User: The target is a bacterial VapC family toxin from a type II toxin-antitoxin system: MKYLVDTNVCIFLMKNTYPAMTRRFLSMDPSDFYISSVTLYELEYGAEKSKWGERNRNNLMLFLSPFSIIPFDSNDAYYAGKIRNYLEEKGTLIGPYDIQIAAQGLARNMVVLTHNVDEFKRVPDLKTEDWVA

The starting binder is an antibody Fv: VH: DVQLQESGPSLVKPSQTLSLTCSVTGDSITSYDWSWIRKFPGNRLEYMGYVDIDGDTNYNPSLKSRISITRDTSKNQYYLDLNSVTTEDTATYYCANFWGDYWGQGTLVTVSA VL: DIVLTQSPATLSVTPGNSVSLSCRASQSIGASLHWYQQKSHESPRLLIKAASQLMSGIPSRFSGSGSGTDFTLSINSVETEDFGMYFCQQNFFMLVTFGGGTKLEIK

Where do they meet?

Expert: On a largely helical surface, where the light chain (LC) covers a hydrophobic patch around L26, L62 and F63, and the heavy chain (HC) reaches W52, R55, N59 and L62. Residues without an HC or LC label belong to the target, and numbering is sequential along each chain. All structures and outcomes here are computed, and none has been confirmed by experiment.

User: What does HC I53V/LC F93L do?

Expert: HC I53 rests on W52, and LC F93 on T22, F25, L26, F63 and F67. The pair ranks better and is kept. HC V53 still meets W52, while LC L93 gives up F25 and F67 but reaches L13. LC F92 picks up F67, and HC D54 forms a salt bridge with K15. Leucine may leave its neighbour more room, though neither change is isolated.

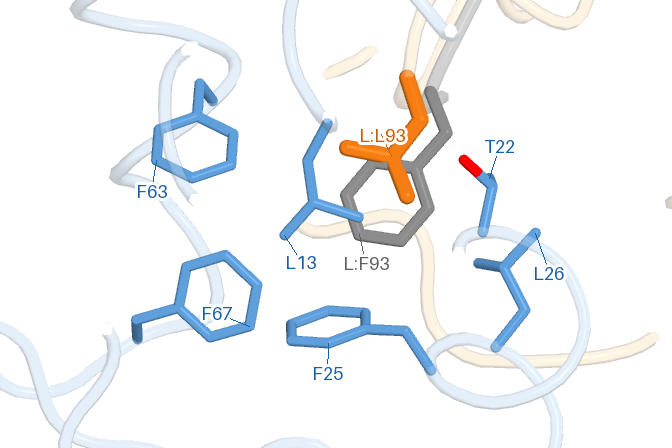
LC F93L is shown with L13, T22, L26 and F63, the old side chain gray, the new one orange and target residues blue. These views use one predicted model apiece and draw its polar contacts as dashes; only those that persist from model to model count as bonds in the text.

User: And HC W99T/LC L93W?

Expert: HC W99 lies against N59 and L62, and LC L93 against L13, T22, L26 and F63. This trial ranks worse. HC T99 only grazes R55, while LC W93 hydrogen-bonds to the F63 backbone and touches F67, which LC F92 loses. Either lost packing on L62 or crowding near F67 could be responsible.

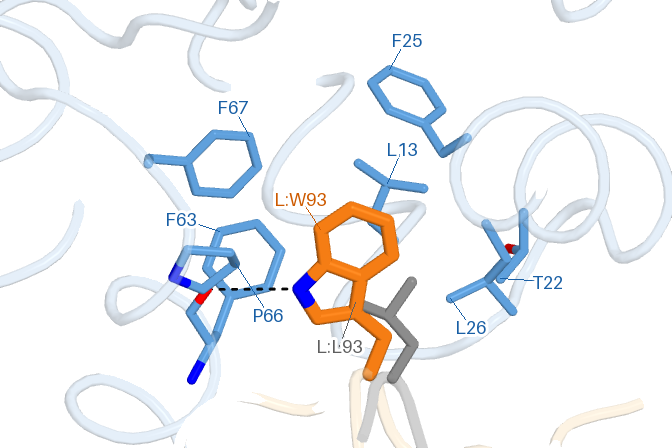
LC L93W is shown with F25, L26, F63 and F67.

User: What about HC N58S/LC F92I?

Expert: HC N58 brushes K15 and N16, and LC F92 covers L26, P66 and F67. The design ranks far worse, with no reliable pose to inspect. Losing the aromatic ring is a plausible cause, but the HC change may contribute.

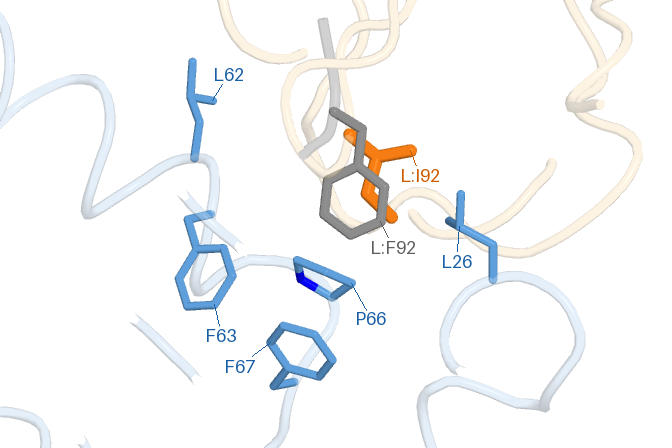
LC F92I is shown with L26, P66 and F67.

User: How does LC S28H/L95Y fare?

Expert: LC S28 touches P30, and LC L95 touches T22 and L26. The pair is predicted to be neutral. Those contacts persist, LC Y95 hydrogen-bonds to N16, and HC D33 and HC D52 form salt bridges with R55. Such polar gains may barely repay the cost of shedding water.

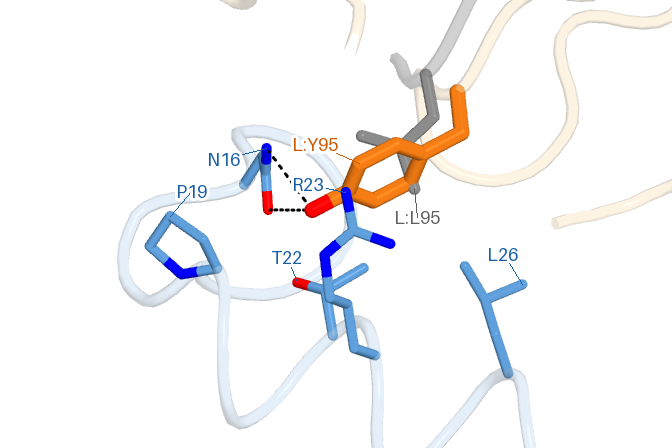
LC L95Y is shown with N16, T22 and L26.

User: What does LC L93W do alone?

Expert: The leucine sits against L13, T22, L26 and F63. Replacing it is predicted to be deleterious. Tryptophan adds F25, P66 and F67 but leaves T22, and LC F92 again loses F67. A large ring here seems to compete with its neighbour.

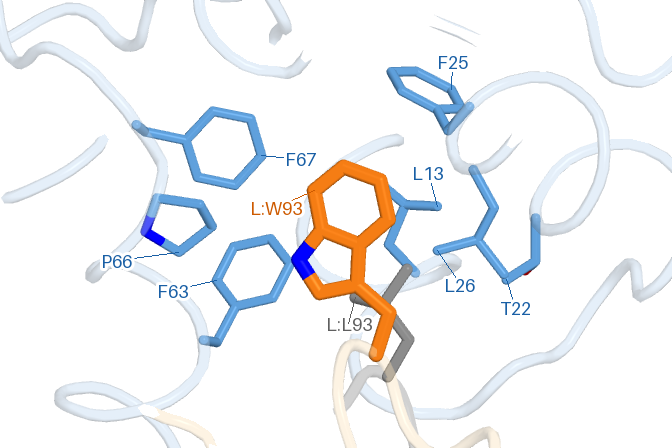
LC L93W is shown with L13, F25, L26, F63, P66 and F67.

User: And LC A31I?

Expert: LC A31 hydrogen-bonds to S65 through its backbone. The change is expected to enhance affinity and is carried forward. Isoleucine retains that bond and packs against M61, L62 and S65, while LC S32 gains a hydrogen bond to the L62 backbone. The larger side chain probably buries hydrophobic surface that alanine leaves open.

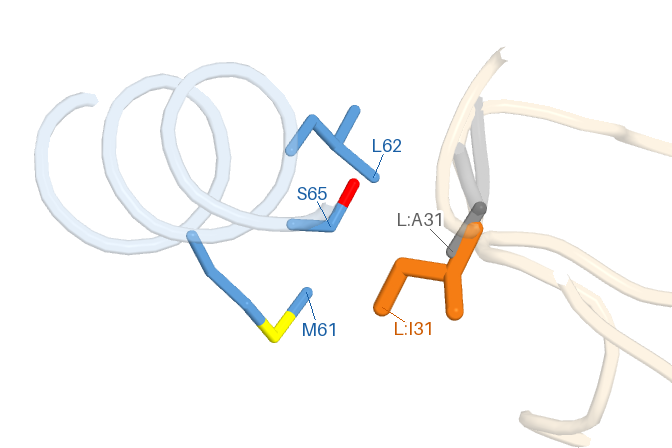
LC A31I is shown with M61, L62 and S65.

User: What happens with LC I31A/S32N?

Expert: LC I31 contacts M61, L62 and S65, and LC S32 bonds to the L62 backbone. The result ranks about level with the best design so far, which stays. Alanine loses the packing, but asparagine retains serine's bond, leans on L62 and hydrogen-bonds to S65, perhaps compensating.

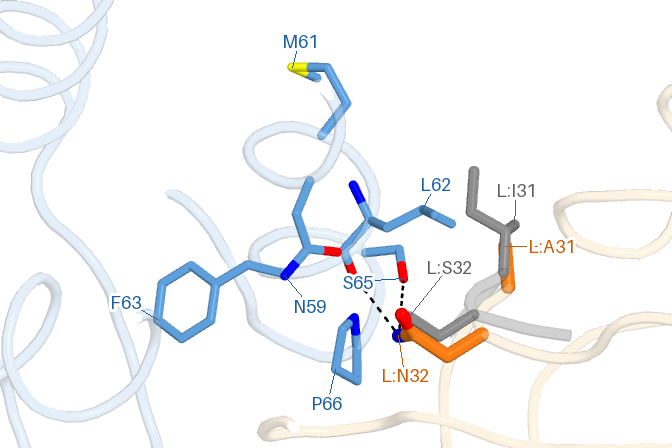
LC I31A/S32N is shown with M61, L62 and S65.

User: How about HC W99Y/LC L93F?

Expert: HC W99 meets N59 and L62, and LC L93 meets L13, T22, L26 and F63. Together the changes are expected to reduce affinity. HC Y99 leaves L62 for R55 and N58 and hydrogen-bonds to N59. LC F93 takes F67 from LC F92, consistent with crowding, though either change could be at fault.

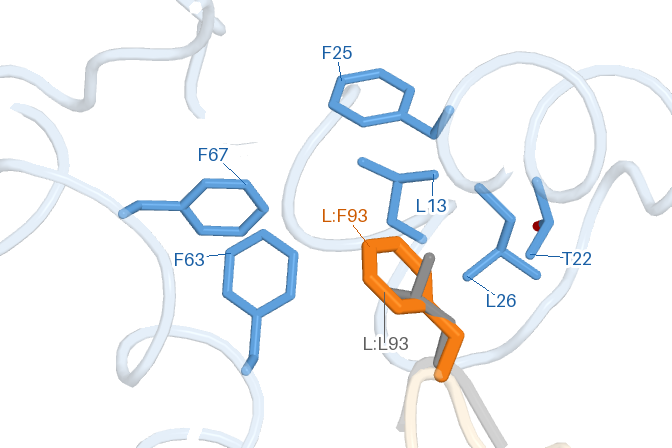
LC L93F is shown with F25, L26, F63 and F67.

User: What does LC S32A do?

Expert: The serine hydrogen-bonds to the L62 backbone. Removing its hydroxyl is predicted to be neutral. Alanine packs against L62 instead, so the bond appears dispensable.

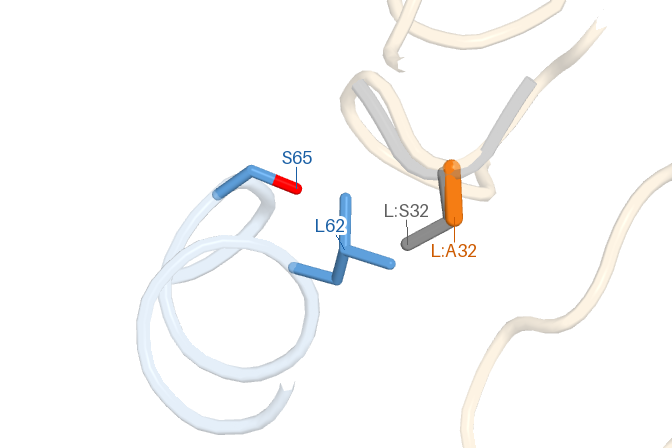
LC S32A is shown with L62 and S65.

User: And HC Y32F/LC A50E?

Expert: HC Y32 just reaches R55, and LC A50 skims M61 and L62. This pair ranks far worse. Neither new residue holds a stable contact, and LC I31 loses M61 and L62. A charge beside that hydrophobic surface may be disruptive, but the missing tyrosine hydroxyl could matter too.

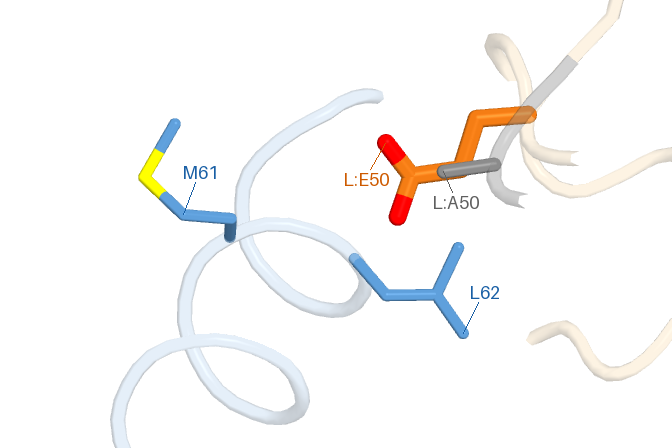
LC A50E is shown with M61 and L62.

User: What about HC D54E/LC F92W?

Expert: HC D54 has no lasting contact in the best design so far, and LC F92 covers L26, P66 and F67. The pair is predicted to be beneficial and is kept. HC E54 forms a salt bridge with K15. LC W92 adds P30 and F63 and hydrogen-bonds to the F63 backbone, while LC Q27 loses its bond to L26. The longer acid and the broader ring could each help.

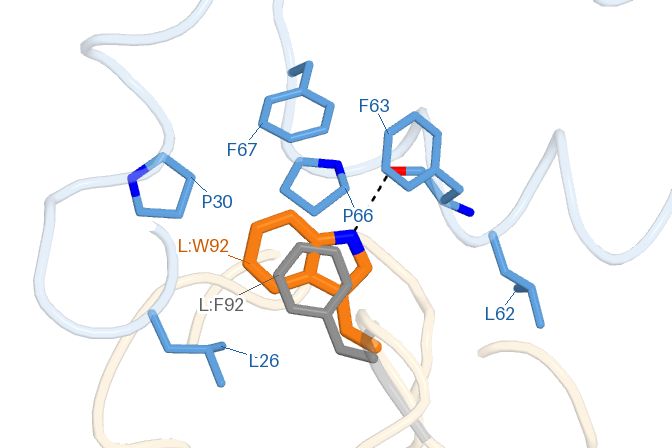
LC F92W is shown with L26, P30, F63, P66 and F67.

User: How does HC F98Y fare?

Expert: HC F98 makes no consistent contact with the target. The change ranks better and is carried forward. Tyrosine makes none either, so the contacts do not explain the gain.

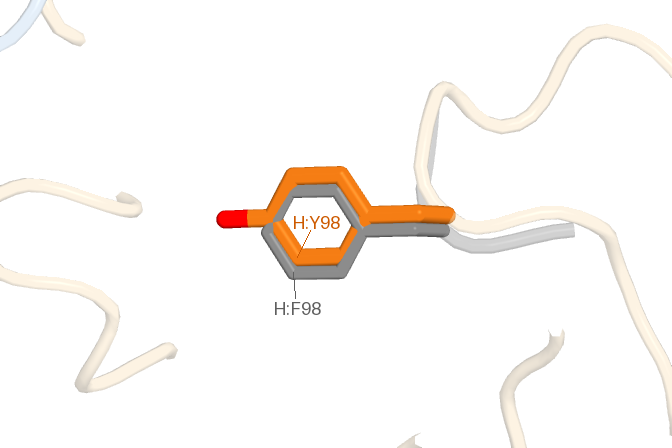
HC F98Y is shown with no target residue near enough to draw.

User: What does LC S32A do in this background?

Expert: The serine now both touches L62 and bonds to its backbone. The ranking is essentially unchanged. Alanine retains the packing, again suggesting that the bond adds little.

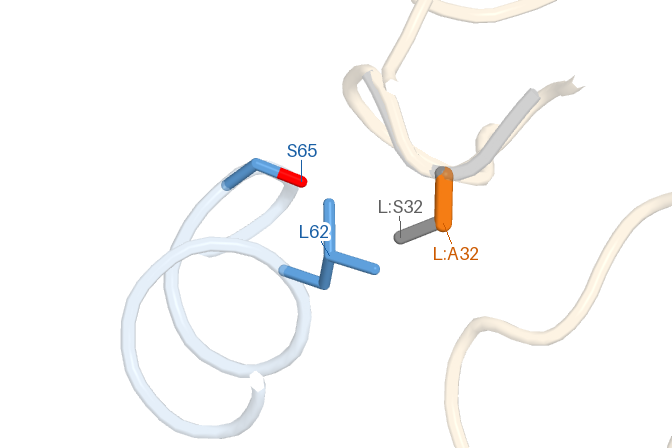
LC S32A is shown with L62 and S65.

User: And LC I29V/S32A?

Expert: LC I29 grazes S65 and P66, and LC S32 has the same hold on L62. The pair is predicted to be neutral, so both original residues stay. Valine grazes the same spot and alanine still meets L62, so little packing seems to be lost.

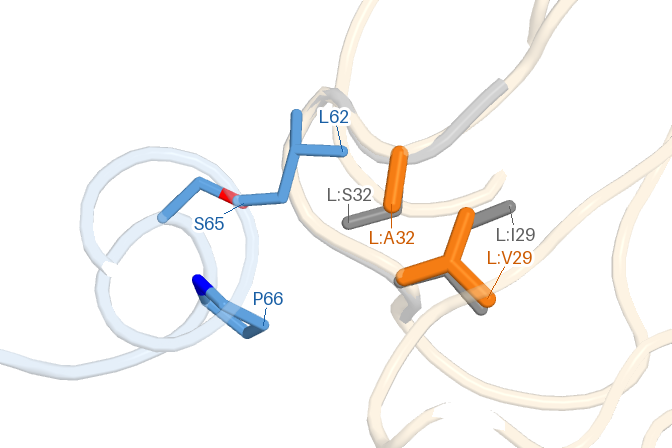
LC I29V/S32A is shown with L62, S65 and P66.

User: What about LC S32K?

Expert: Serine sits against L62, bonded to its backbone. Lysine ranks far worse and yields no trustworthy pose. Since alanine is tolerated, as is asparagine alongside LC I31A, length or charge is a likelier problem than the lost hydroxyl.

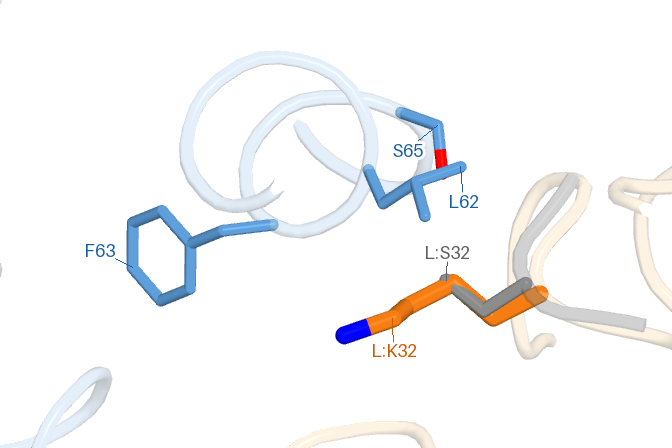
LC S32K is shown with L62, F63 and S65.

User: Which design comes out best overall?

Expert: The one carrying HC I53V/D54E/F98Y and LC A31I/F92W/F93L. It ranks far better than the start, with moderate confidence in its predicted interface: VH: DVQLQESGPSLVKPSQTLSLTCSVTGDSITSYDWSWIRKFPGNRLEYMGYVDVEGDTNYNPSLKSRISITRDTSKNQYYLDLNSVTTEDTATYYCANYWGDYWGQGTLVTVSA VL: DIVLTQSPATLSVTPGNSVSLSCRASQSIGISLHWYQQKSHESPRLLIKAASQLMSGIPSRFSGSGSGTDFTLSINSVETEDFGMYFCQQNWLMLVTFGGGTKLEIK

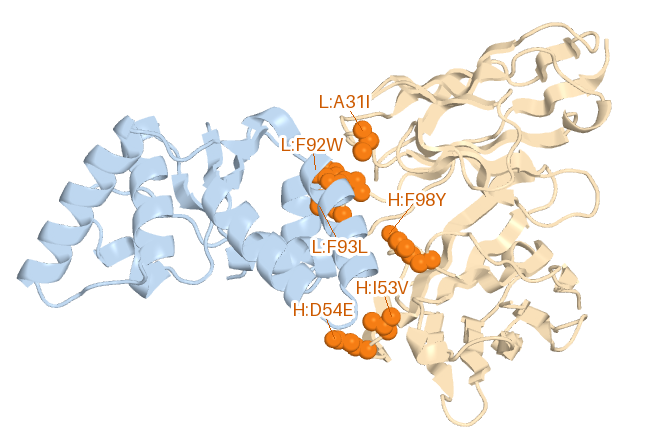
The final complex is shown with the target pale blue, the binder pale orange and the changed side chains as orange spheres.

User: What does this target want from a binder?

Expert: The predictions favor close hydrophobic packing by the light chain: tryptophan at LC 92 across L26, P30, F63, P66 and F67, leucine at LC 93 against T22, L26 and F63, and isoleucine at LC 31 on M61 and L62. LC 32 suits a small, uncharged residue.

On the heavy chain, they favor tyrosine at HC 98 and, less certainly, tryptophan at HC 99 on L62 and valine at HC 53 on W52. HC D33 pairs with R55, while the bridge from HC E54 to K15 is not among the final design's steady contacts.

They disfavor tryptophan at LC 93 and lysine at LC 32. Phenylalanine at LC 93, isoleucine at LC 92, glutamate at LC 50 and smaller residues at HC 99 also look risky, though each is tested only alongside another change.